# Designing a minibinder against Death-on-curing protein

How do you grip a surface that is both oily and acidic? Nonpolar side chains favor burial, while carboxylates are costly to pull out of water, and this largely helical site on Death-on-curing protein from Burkholderiales offered both side by side.

The target sequence was: MLDLDYVITIHDEIIRDLGGLSGFAHAGRGGVEAALHRVANHAHYAGLDDVFGIAATYAIAIARGHVFNDANKRTGLTCALTYMERQGITIPRLADLEDLMVDVADGSVSSEELAEYFSAVWELSLSR

The starting minibinder, 73 residues long, was: NNSGGGDEEEDRELAALLTIFYRAAERLIRFNFIHLMMAIARGDKRREVKYARNYQYLLNYRASVARQLAALA

Predicted complex (target, then binder):
Amino acid sequence: MLDLDYVITIHDEIIRDLGGLSGFAHAGRGGVEAALHRVANHAHYAGLDDVFGIAATYAIAIARGHVFNDANKRTGLTCALTYMERQGITIPRLADLEDLMVDVADGSVSSEELAEYFSAVWELSLSR
Amino acid sequence: NNSGGGDEEEDRELAALLTIFYRAAERLIRFNFIHLMMAIARGDKRREVKYARNYQYLLNYRASVARQLAALA
Repeated sequence: MLDLDYVITIHDEIIRDLGGLSGFAHAGRGGVEAALHRVANHAHYAGLDDVFGIAATYAIAIARGHVFNDANKRTGLTCALTYMERQGITIPRLADLEDLMVDVADGSVSSEELAEYFSAVWELSLSR
Repeated sequence: NNSGGGDEEEDRELAALLTIFYRAAERLIRFNFIHLMMAIARGDKRREVKYARNYQYLLNYRASVARQLAALA
């Protein structure tokens, strides 16, 4: 599980590399804490072996949570990819994933669909 | 395998892998088709173009995998 300071570090690096408005949105640091609490709750009830589900929960909790001023979609996606990589699952960072996060953030793609998408893309990546 | 047991084992391993790719492609085809139909129903042209392109790519990919599986039969 990713800790709060590490998630903030991910966000700050994205802002340094790509620009945008730094810092937390309205709820401050507590907004990020609440998002990570939702991820921890999912892991508790679904089990730690639900890797793709936990990853999708990272992406959604941050991207939909508006926890930072900018880069919520990119931070959410990077946290999801980082979590999966720590579990031994490397998914290529493709333009498709960044574009999909637009649809995740606006709610048209569900958590279950995103977890399924991560799983299927990982299996296809074995073709390389 | 007529050239040795290693070739038959390689073919079985490739067929198993290709079957995984075929099923993964089917999952993504279903995902992109569902979202394509939603985009059409809503008049959302940006999503329609995106999901239609992905859908067509995945259909072609699955057809390629199916041909490779048939060649191993």

Every structure and outcome here came from prediction, and none was measured. Each mutant was made from the best binder so far, the parent sequence, and compared with it.

1. The first change, F31L in the binder's first helix, ranked far worse. Phe31 had rested against the target's Leu100, Val109, Glu113 and Tyr117, and with leucine the model could not place the binder reliably. This mostly nonpolar patch probably suited a broad ring better than a smaller, branched side chain.

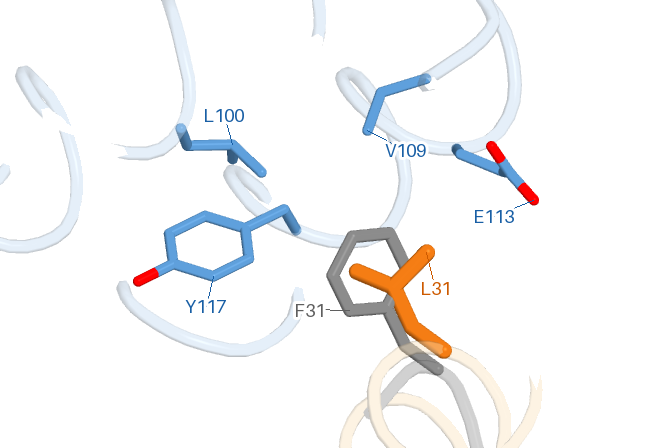
F31L is shown with the old side chain in gray, the new one in orange, and the target's Leu100, Val109, Glu113 and Tyr117 in blue. These views use one predicted model apiece and draw its polar contacts as dashes; only those that persist from model to model count as bonds in the text.

2. With L58Y, in the second helix, predicted binding was stronger. Leu58 had made no consistent contact, whereas tyrosine reached the target's Leu124, plausibly covering more of that hydrophobic side chain. This mutant became the parent sequence.

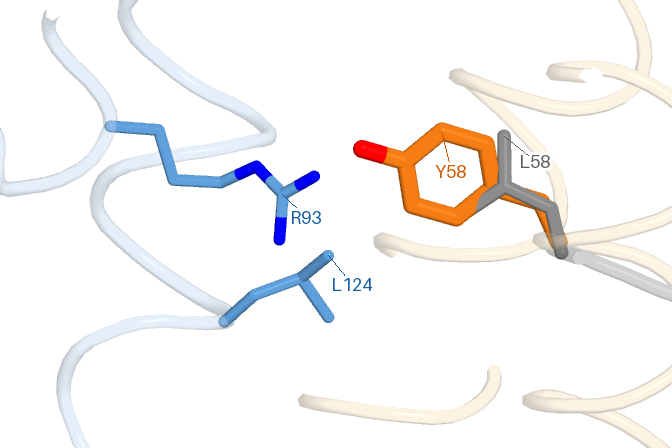
L58Y is shown with the target's Arg93 and Leu124.

3. Back in the first helix, A24Q was computed to be highly unfavorable. Ala24 had sat against the target's Ala120 and Leu124; glutamine lay against Glu123 and Leu124 instead. The binder's Ile20 lost its contact with target Glu123, and salt bridges from Arg27 to target Glu123 and from Lys50 to target Asp99 disappeared. The longer side chain may have wedged the helices apart.

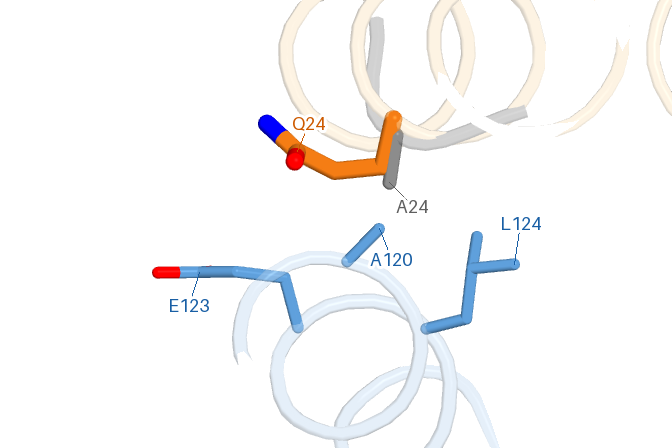
A24Q appears with the target's Ala120, Glu123 and Leu124.

4. The double mutant R27K and F31A was far less likely to bind, by the model. Arg27, in the first helix, had formed salt bridges with the target's Glu116 and Glu123 and a hydrogen bond to Ser119. Lysine kept the charge with fewer hydrogen-bond donors, while alanine removed the Phe31 ring. No dependable complex emerged, and the two effects could not be separated.

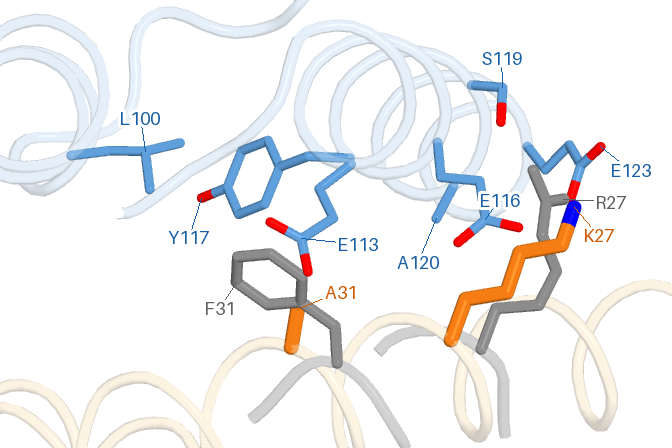
R27K and F31A are drawn with target residues including Leu100, Glu116, Tyr117, Ser119 and Glu123.

5. Pairing F31R with K50W made predicted binding much weaker. One change put a charge where Phe31 had met nonpolar surface; the other removed a second-helix lysine that had paired with the target's Asp99 and Asp103. Either could explain why the binder's placement became uncertain.

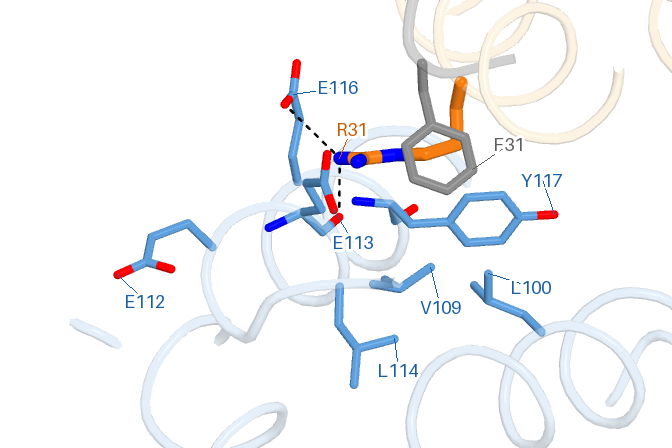
F31R is shown among target residues including Leu100, Val109, Glu113 and Tyr117.

6. H35N, one turn beyond the binder's Phe31, ranked worse. Histidine had leaned on the target's Val109 and Glu113 and hydrogen-bonded to that glutamate. Asparagine only grazed those residues and Ser108, suggesting that polarity was not enough without the ring's reach and shape.

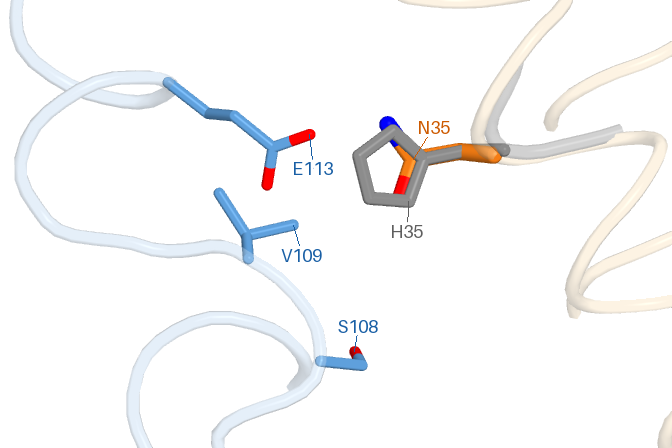
H35N appears beside the target's Ser108, Val109 and Glu113.

7. Together, F21M and Y58D were computed to be strongly unfavorable. In the first helix, Phe21 had touched the target's Glu123, Leu124, Leu126 and Ser127; methionine kept only Leu124 and Ser127. Asp58 traded packing against target Leu124 for a salt bridge with target Arg93. Neither that bridge nor new contacts from the binder's Leu17 and Ala24 appeared to repay the losses.

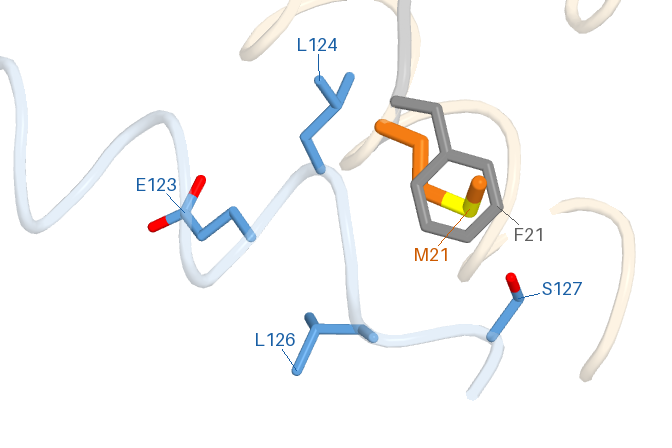
F21M is drawn with the target's Glu123, Leu124, Leu126 and Ser127.

8. The single change Y58T ranked far worse. Threonine lost tyrosine's contact with the target's Leu124 and found no lasting replacement. Leucine, aspartate and threonine had now all missed that residue, so the long aromatic side chain probably mattered for spanning the gap.

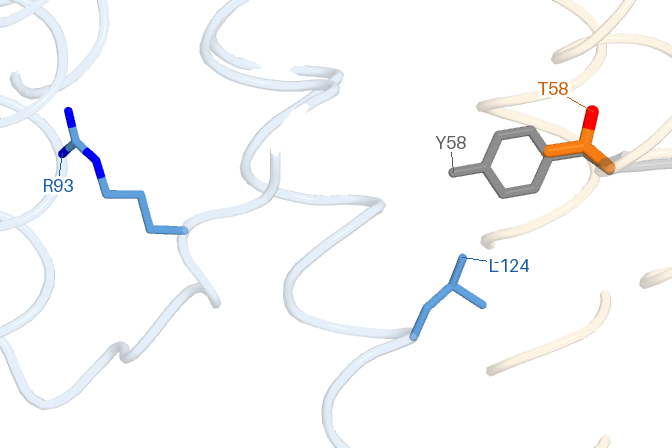
Y58T is shown with the target's Arg93 and Leu124.

9. F31L came up again, now alongside Tyr58, and predicted binding was weaker. This time the model could place the binder: Leu31 met the target's Glu113 and Glu116 but gave up Leu100, Val109 and Tyr117. The binder's Lys50 also exchanged its salt bridge with target Asp99 for a backbone hydrogen bond. Leaving the hydrophobic patch was the likely cost.

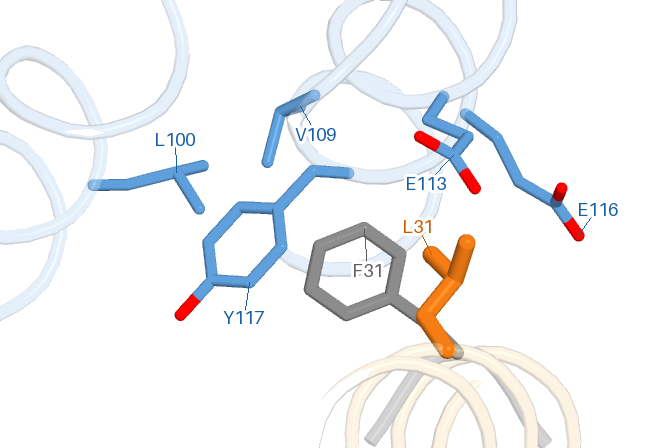
F31L appears with the target's Leu100, Val109, Glu113, Glu116 and Tyr117.

10. A mutant carrying R47Y and K50H, both in the second helix, was less likely to bind, by the model. The old residues had formed salt bridges across the target's Asp99, Asp103 and Asp106. Tyr47 instead touched target Val102 and Asp99, hydrogen-bonding to the latter's backbone, while His50 met target Asp96. Although the binder's Arg42 picked up target Asp103, losing positive charge opposite this acidic stretch probably outweighed the gains.

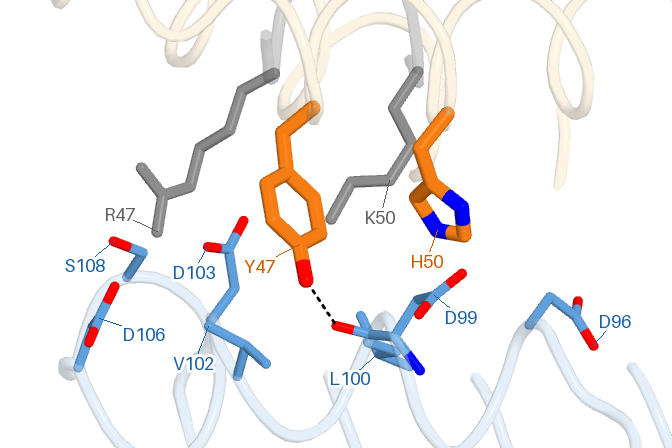
R47Y and K50H are shown with target residues including Asp96, Asp99, Val102, Asp103 and Asp106.

11. Predicted binding was far weaker with A24L. Alanine's methyl group had fitted against the target's Ala120 and Leu124, but leucine gave no convincing complex. Since polar glutamine had also fared badly, size looked like the problem.

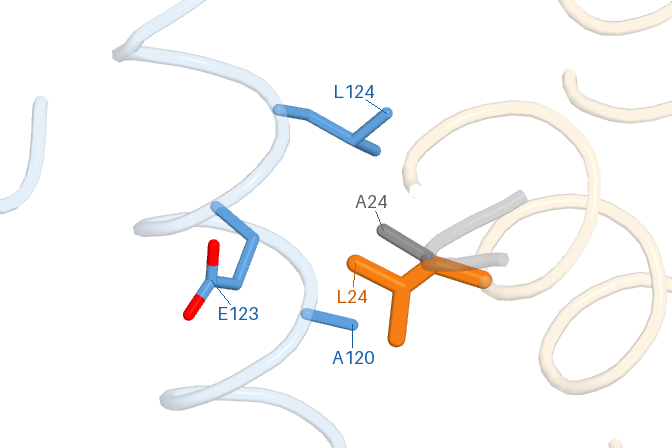
A24L is drawn with the target's Ala120, Glu123 and Leu124.

12. F21Q was computed to be favorable. Glutamine gave up some of the ring's packing but stayed against the target's Leu124 and hydrogen-bonded to the backbone of Leu124 and Leu126. Where a helix ends, backbone groups often lack partners, which may explain why an amide suited this spot. The binder's Leu17 also gained target Leu126 and Ser127, and Arg27 bonded to the backbone of target Glu116. Gln21 joined Tyr58 in the parent sequence.

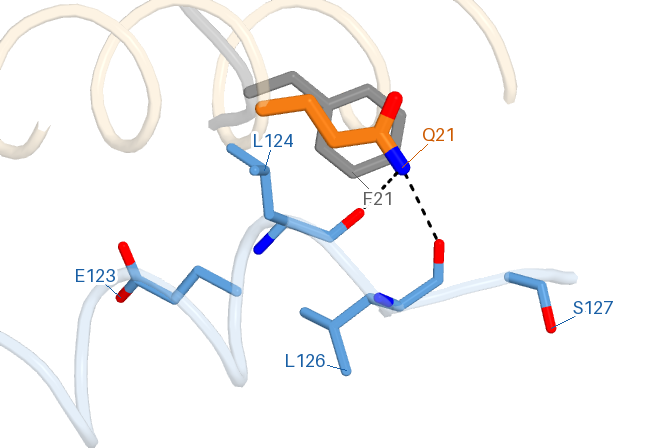
F21Q appears with the target's Glu123, Leu124, Leu126 and Ser127.

13. The H35M mutant ranked far worse. Methionine lost histidine's hydrogen bond to the target's Glu113 and merely brushed Ser108, Val109 and Glu113, while the binder's Ala24 slipped off target Ala120. With neither an amide nor a flexible nonpolar chain substituting well, histidine seemed to supply both shape and hydrogen bonding.

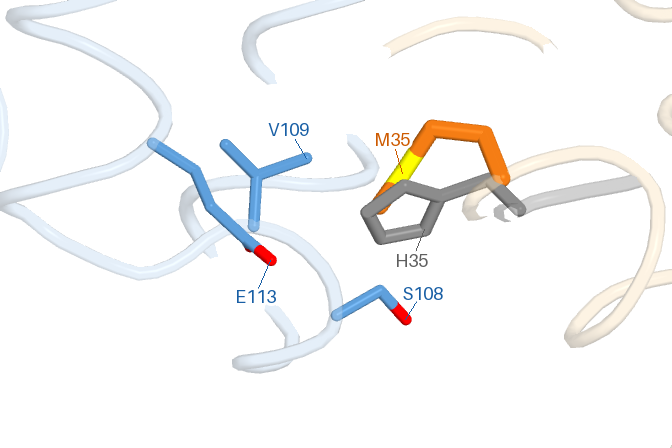
H35M is shown beside the target's Ser108, Val109 and Glu113.

14. Combining Q21K with Y61V made the design more likely to bind, by the model. Lys21 kept the backbone hydrogen bonds to the target's Leu124 and Leu126 and added packing against Leu126. In the second helix, Val61 touched target Leu124 as tyrosine had. The binder's Arg27 lost some contact with target Glu116 and Ser119. Lysine's charge may have suited the end of the target helix, but neither change was tested alone. Both entered the parent sequence.

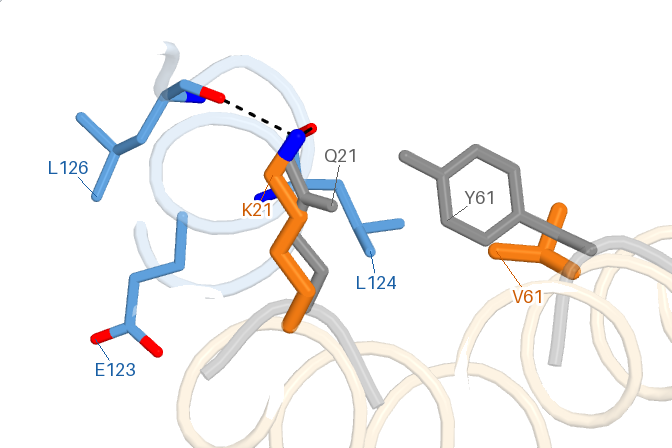
Q21K and Y61V are drawn with the target's Glu123, Leu124 and Leu126.

15. Repeated in this new background, A24L was computed to be highly unfavorable. Alanine's fit against the target's Ala120 and Leu124 again gave way to an uncertain complex, so the intervening changes had apparently made no extra room.

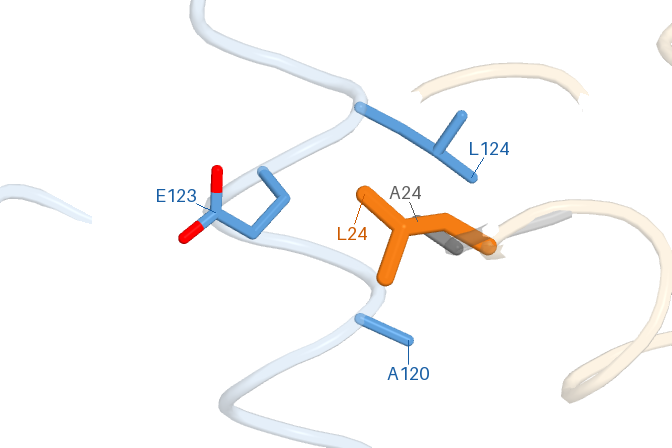
A24L appears with the target's Ala120, Glu123 and Leu124.

16. M38Q, in the first helix, left predicted binding essentially unchanged. Methionine had only skimmed the target's Ser108, and glutamine found no regular partner, as might be expected at the rim of an interface. The parent sequence kept Met38.

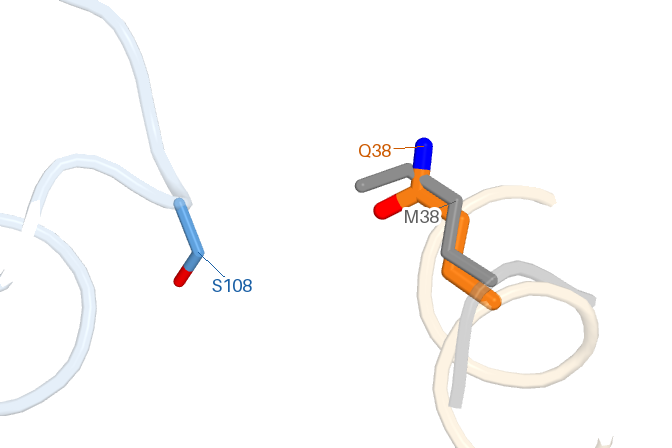
M38Q is shown with the target's Ser108.

The best design was therefore mutant 14, carrying F21K, L58Y and Y61V relative to the start. It ranked far better than the starting design, and its interface was predicted with confidence.

Its sequence was: NNSGGGDEEEDRELAALLTIKYRAAERLIRFNFIHLMMAIARGDKRREVKYARNYQYYLNVRASVARQLAALA

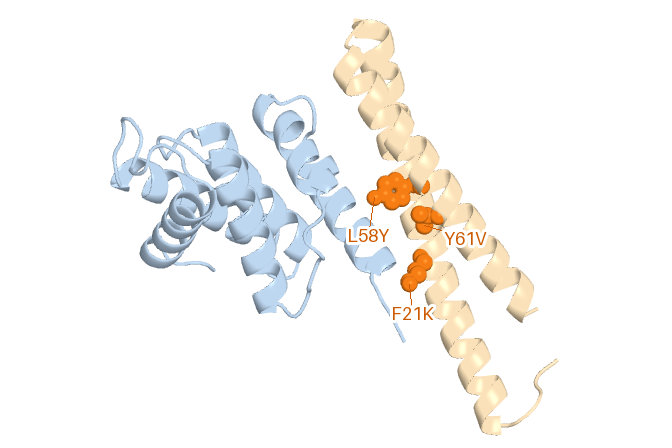
The final complex is shown with the target in pale blue, the binder in pale orange, and the side chains that differ from the start as orange spheres.

So what did this target want from a binder? The predictions favored a nonpolar core: Phe31 on the target patch around Leu100, Val109 and Tyr117, a small Ala24 against target Ala120, and Tyr58 reaching target Leu124 alongside the binder's Val61. The binder's Leu28 also lay in this core, though it was never varied.

Around that core, they favored His35 at the target's Glu113, and a long hydrogen-bond donor, glutamine or lysine, at binder position 21. They also favored keeping the binder's Arg27, Arg47 and Lys50 opposite the target's carboxylates, although those residues were changed only in double mutants. The things to avoid, by the model, were extra bulk at binder position 24, loss of the rings at 31, 35 or 58, and removal of positive charge facing the target's aspartates.